The target was a STAS domain-containing protein.

Target sequence: MDATPPLLTVASRLLGDTVRLISVCGEVDVTTGPQLDSALAQAWTPPSPCALLVDLGNTTFFGSSGLRCLLTADHEARTHGATFGVCNPSRPALRALKAAALDGVFPLYTTTSAALAHHTP

Starting nanobody, numbered sequentially along the chain: QVQLVESGGGVVQAGGSLRLSCAASGSTFEILRMAWYRQAPGNVRRLVAAISANYDVTNYEDSVRGRFTISRDNAENTVSLQMNSLKPEDTAIYYCNVLTWDVPRLRTSSSWGQGTQVTVSS

Co-folded model of the target and the binder:
Amino acid sequence: MDATPPLLTVASRLLGDTVRLISVCGEVDVTTGPQLDSALAQAWTPPSPCALLVDLGNTTFFGSSGLRCLLTADHEARTHGATFGVCNPSRPALRALKAAALDGVFPLYTTTSAALAHHTP
Amino acid sequence: QVQLVESGGGVVQAGGSLRLSCAASGSTFEILRMAWYRQAPGNVRRLVAAISANYDVTNYEDSVRGRFTISRDNAENTVSLQMNSLKPEDTAIYYCNVLTWDVPRLRTSSSWGQGTQVTVSS
Repeated sequence: MDATPPLLTVASRLLGDTVRLISVCGEVDVTTGPQLDSALAQAWTPPSPCALLVDLGNTTFFGSSGLRCLLTADHEARTHGATFGVCNPSRPALRALKAAALDGVFPLYTTTSAALAHHTP
Repeated sequence: QVQLVESGGGVVQAGGSLRLSCAASGSTFEILRMAWYRQAPGNVRRLVAAISANYDVTNYEDSVRGRFTISRDNAENTVSLQMNSLKPEDTAIYYCNVLTWDVPRLRTSSSWGQGTQVTVSS
């Protein structure tokens, strides 16, 4: 094992000029949280989406820093007149979301396809 | 901080209905979620129903689904719980709960009402 994989990888994809899908892979903690915040803030780069979706399916650790990133992103989405949702949460992400009662705050989908169906114009 | 005023509790016969109301006032915070919890004698406080302040997200305890309806009025910062087909096992103290978020400080907090008694007699 000659290389250490990155702790966090974040990918962004704009679907049909309407939905920004942010795919999060790895560990979201106090060290990597700023990287996730930066990616979420850039989601509003034109063309601006009507919905921001965050796919947490490949997260291996999701702590309080990740929860704050999601709350900030939800707030920012609303200032842009857009909707926000989280999809495909891994077991660690789902546990963190439920412990903080965030599964009652913004939409949480078990699959990315379900999220896209609800947020497609 | 956030002040919560509950109303609508009381005594009702089995099969009857009650409507609980909770008004939130106080400091400027972003309300994220409003909820009702209940605590029966000898038991822990448990979630009954919750509603997102900004989205169409609701959650109900299985034993109340179909009988209780949570609703909100964002203009009045009020959450209500319509309780129909009441049963003796619904007897409890009902508590309003509000989850808020302080955007500048990036912190959440949870506030509780003082509770209102609901008693369902056979």

All structures and binding outcomes were predicted from computer models, and none was measured.

Design 1 carried L99->M in CDR3, and in a word, the prediction was "better". L99 had only grazed target A100 and V105, whereas M99 also brushed A101 and L102. Elsewhere, binder L106 came to rest against target R68. The flexible, unbranched methionine may have followed this nonpolar patch more easily, though its contacts remained light. This design became the current lead.

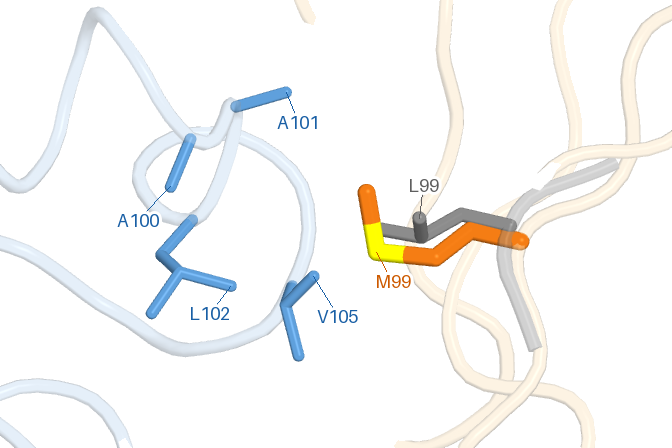
L99->M beside target A100, A101, L102 and V105, with the old side chain in gray, the new one in orange and target residues in blue. Only one of the repeated predictions is pictured each time, with dashes for its possible hydrogen bonds; only those that persist from model to model count as bonds in the text.

Design 2, the CDR2 variant S52->V, was predicted to bind far less avidly than the current lead. S52 had lain against target V105, its backbone hydrogen-bonded to that of G104. The variant could not be placed reliably on the target. With the backbones so close, there was probably too little room for a branched side chain.

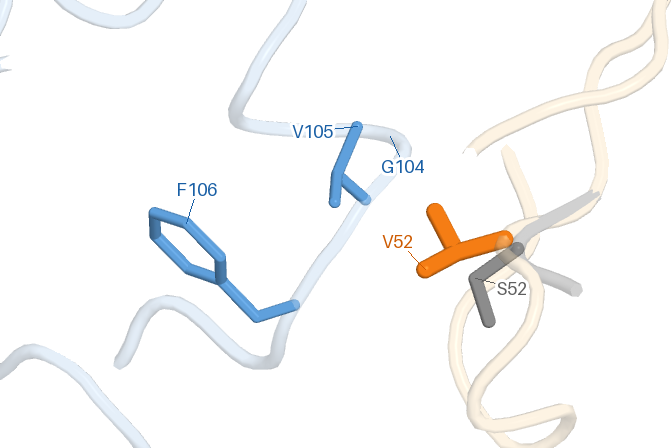
S52->V laid onto the earlier pose, near target G104, V105 and F106.

Design 3 evaluated Y55->M in CDR2, and its computed binding was much weaker than the current lead's. Y55 had hydrogen-bonded to target D74 and packed against D74, T83, F106 and P107. No convincing complex emerged with methionine, plausibly because it offered neither a hydroxyl for the carboxylate nor a flat ring for the phenylalanine and proline.

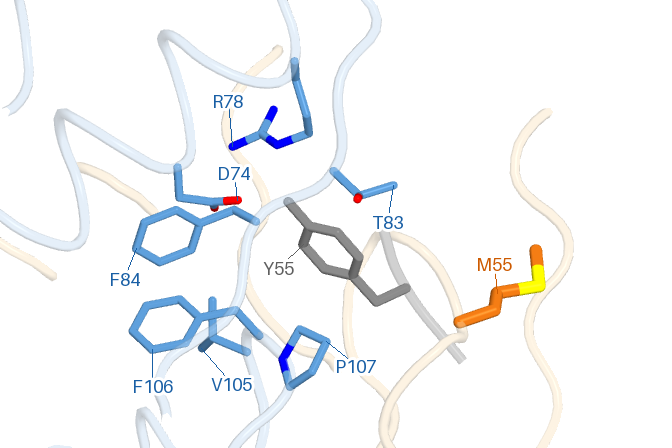
Y55->M superimposed on the earlier pose, with target residues including D74, T83, F106 and P107.

Design 4 combined N54->Y, V57->L and W101->F, and modeling suggested that it lost affinity relative to the current lead. In CDR2, Y54 lay against target R78 as N54 had, while V57->L exchanged target G104 for F106 and kept P107. In CDR3, F101 retained the tryptophan's contact with target L71 but not R68. Binder R33 also lost target G104. Looser packing around that glycine may have been the cost, but no single substitution could be blamed, and the set was dropped.

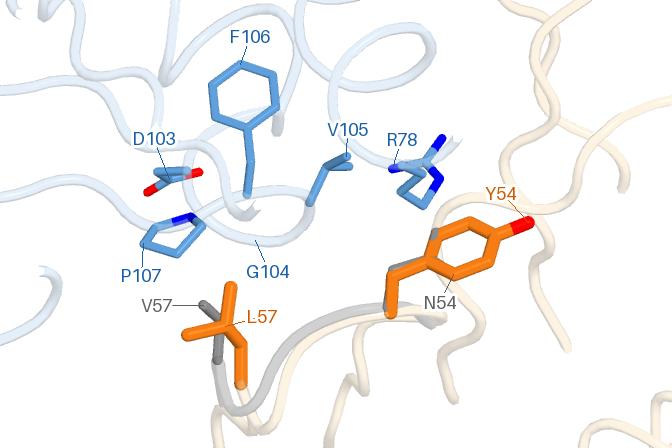
V57->L and N54->Y with target R78 and the stretch from D103 to P107.

Design 5 carried S52->D, Y55->F and L106->V, and the predicted verdict against the current lead was "far worse". The original residues had held target G104 and V105 (S52), the site around D74 (Y55), and R68 (L106). The variant had no dependable binding geometry. A charge placed against the target backbone or the missing tyrosine hydroxyl could have been responsible, though neither was separated from the change at 106.

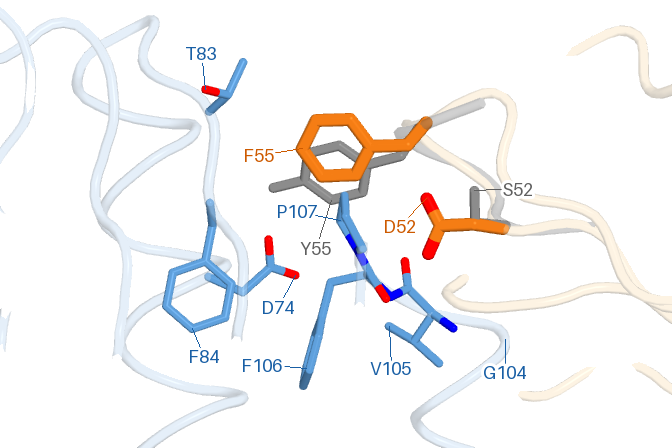
Y55->F and S52->D overlaid on the earlier pose, around target D74, T83, F84 and G104 to P107.

Design 6, with L32->W in CDR1, was expected to bind much less avidly than the current lead. L32 had made a nonpolar contact with target V105, and with tryptophan the binder's placement became uncertain. Both residues are hydrophobic, so the bulk and shape of the indole seemed the likelier problem.

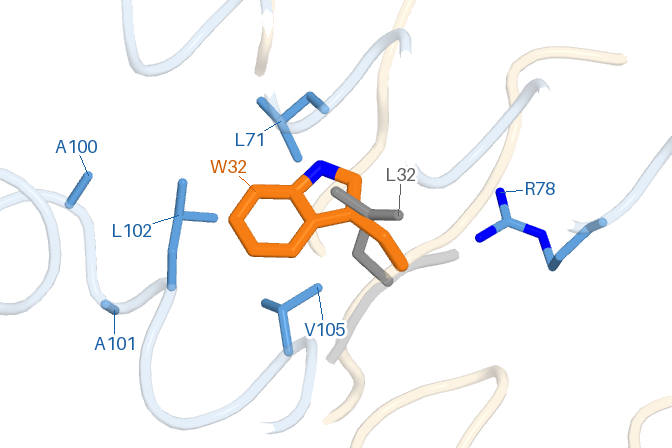
L32->W with target L71, R78, A100 to L102 and V105.

Design 7 tested R33->W in CDR1, and in the model it bound far more weakly than the current lead. R33 had rested on target A101, G104 and V105, but the variant found no well-defined position. Arginine can pack through the flexible hydrocarbon part of its side chain, which may have fitted these small residues as a rigid ring could not.

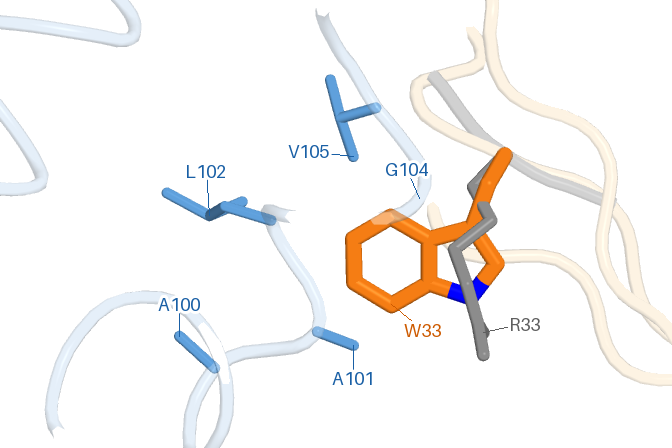
R33->W placed on the earlier pose, beside target A100 to L102, G104 and V105.

Design 8 made W101->F alone, and modeling suggested a gain in affinity over the current lead. W101 had touched target R68 and L71, while F101 kept only L71. However, binder T108 now also packed against target L71, and binder M99 settled onto target A101. The smaller ring may have let CDR3 sit closer. The result also suggested that the loss in design 4 involved its CDR2 substitutions. The current lead now carried L99->M and W101->F.

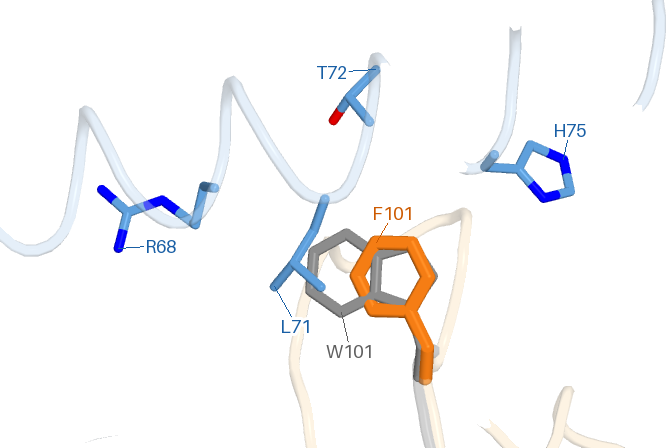
W101->F next to target R68, L71, T72 and H75.

Design 9 brought together S52->A, N54->Y and T108->S, and the word for its predicted effect was "neutral". A52 preserved the serine's backbone hydrogen bond to target G104 and its packing on V105, consistent with small size mattering more there than the hydroxyl. Y54, like N54, leaned on target R78. S108 only skimmed target L71, where T108 had packed, while binder M99 gained a firmer contact with target V105. Small gains and losses may have canceled, and the current lead was unchanged.

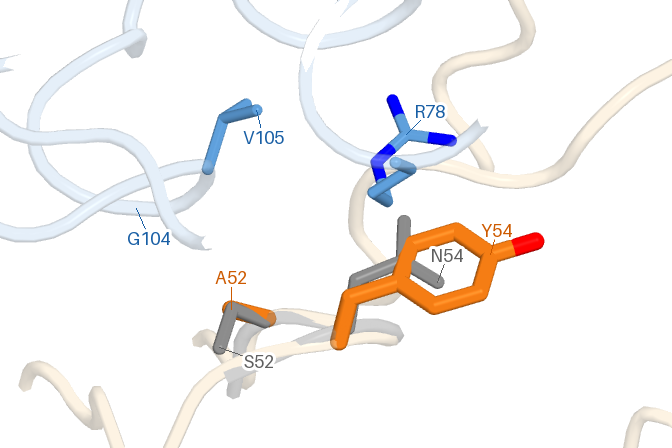
S52->A and N54->Y with target R78, G104 and V105.

Design 10, with T28->I, T58->S and L106->A, was predicted to bind more avidly than the current lead. Neither position 28 in CDR1 nor 58 in CDR2 touched the target consistently, before or after. In CDR3, A106 packed against target R68 as the leucine had. Binder S52 gained a hydrogen bond to the backbone of target V105, and binder M99 lost its packing on target A101. These contacts did not reveal which substitution helped. All three were carried into the current lead.

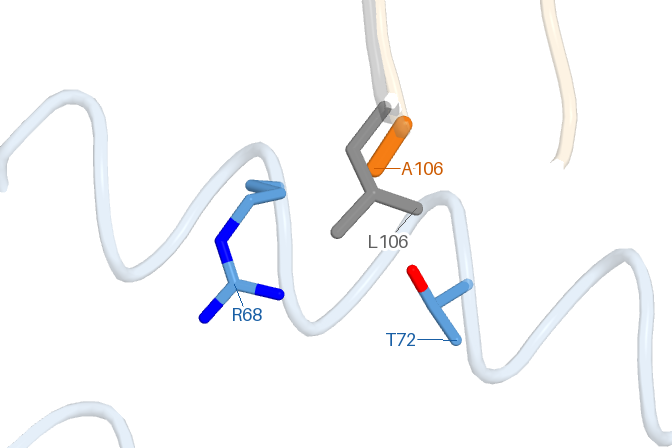
L106->A beside target R68 and T72.

Design 11 evaluated Y55->F, and its predicted binding fell far below the current lead's. Y55 had hydrogen-bonded to target D74 and the backbone of F84 while packing against D74, T83, F106 and P107. Phenylalanine kept the ring, yet gave no trustworthy complex. Since only the hydroxyl had been removed, its hydrogen bonding appeared central to holding this loop on the target.

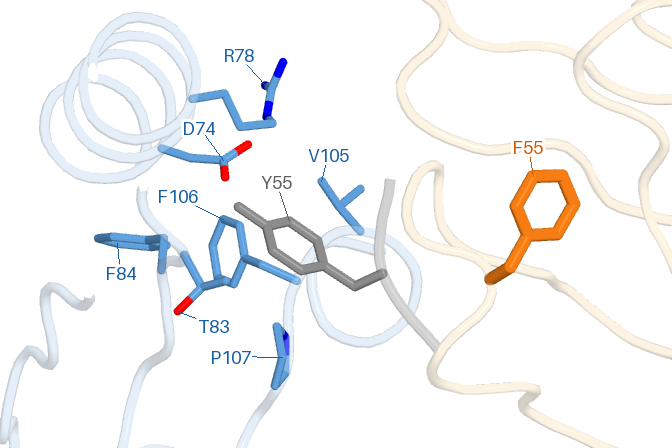
Y55->F laid onto the earlier pose, with target residues including D74, T83, F84, F106 and P107.

Design 12 combined E30->R, Y55->I and V57->P, and modeling suggested a large loss of affinity against the current lead. In CDR1, E30 had formed a hydrogen bond with target H75 and a salt bridge with R78. Y55 had occupied the site at target D74, and V57 had covered target G104 and P107. The variant's orientation was unresolved. Charge repulsion from R78, loss of the tyrosine and a proline constraining CDR2 were all plausible causes, but they could not be told apart.

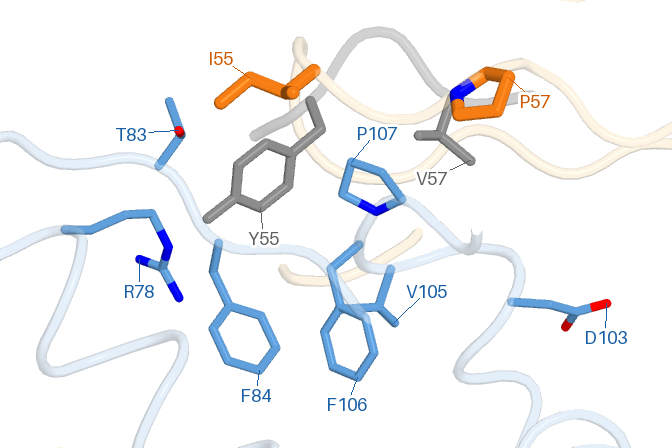
Y55->I and V57->P superimposed on the earlier pose, near target residues including T83, F84, F106 and P107.

Design 13 repeated R33->W on the updated lead, and in short, the prediction was "much worse". R33 had still been lying across target A101, G104 and V105, and tryptophan again left the binder without a reliable placement. The substitutions adopted since design 7 had apparently made this position no more accommodating.

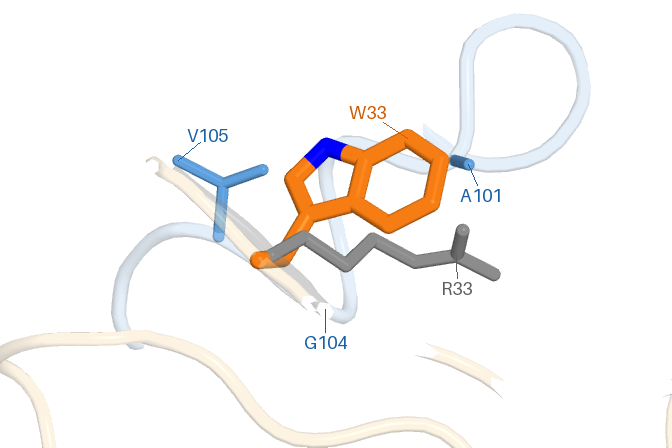
R33->W overlaid on the earlier pose, with target A101, G104 and V105.

Design 14, the CDR2 variant N59->K, was expected to bind far less avidly than the current lead. N59 had made only glancing contact with target D103 and G104. Although lysine might in principle have paired with that aspartate, no credible complex was obtained. Such light contacts did not explain the size of the loss.

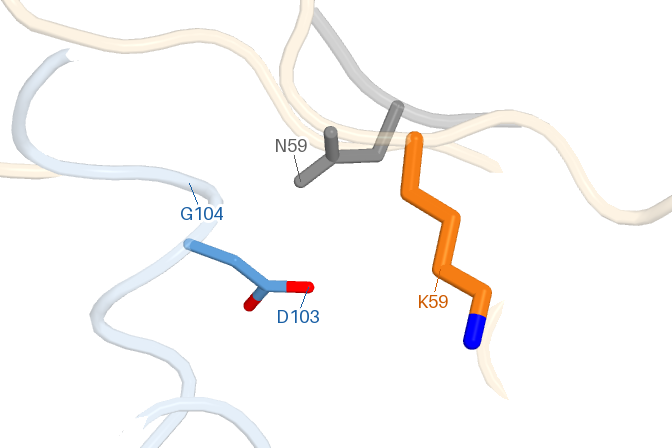
N59->K placed on the earlier pose, next to target D103 and G104.

Design 15 tested R33->Y, and its modeled binding was much weaker than the current lead's. Where arginine had packed on target A101, G104 and V105, tyrosine yielded no settled arrangement. Together with the tryptophan results, this suggested that the site disfavored aromatic rings, though the lost positive charge could also have mattered.

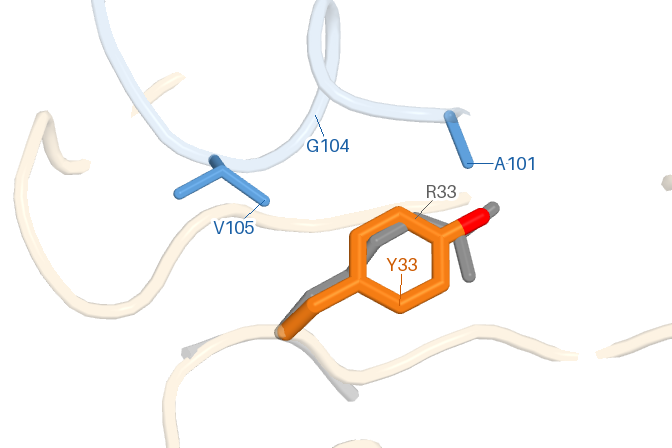
R33->Y laid onto the earlier pose, beside target A101, G104 and V105.

The best overall was design 10, which carried T28->I, T58->S, L99->M, W101->F and L106->A. It was predicted to bind far better than the starting nanobody, and its interface was modeled with confidence.

Final sequence: QVQLVESGGGVVQAGGSLRLSCAASGSIFEILRMAWYRQAPGNVRRLVAAISANYDVSNYEDSVRGRFTISRDNAENTVSLQMNSLKPEDTAIYYCNVMTFDVPRARTSSSWGQGTQVTVSS

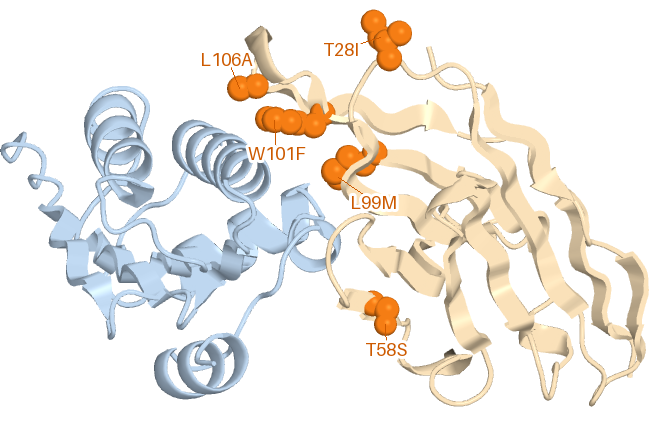
The final complex, with the target in pale blue, the binder in pale orange and side chains that differ from the start as orange spheres.

For this target, the predictions favored a tyrosine at binder position 55, hydrogen-bonded to target D74 and the F84 backbone, with its ring against F106 and P107. Around target G104 and V105, they favored a small residue at binder 52 that let the backbones pair (serine, with alanine tolerated in one combination), supported by binder L32, R33 and V57. Binder E30 supplied an acidic partner for target H75 and R78, though it was never tested alone.

The gains traceable to single substitutions lay in CDR3: a flexible methionine at 99 near target V105, and phenylalanine rather than tryptophan at 101 against target L71. Binder V103, A106 and T108 added compact side chains against target H75, R68 and L71, respectively. The predictions argued against removing the hydroxyl at binder 55, and against valine at 52, tryptophan at 32, aromatic residues at 33 and lysine at 59.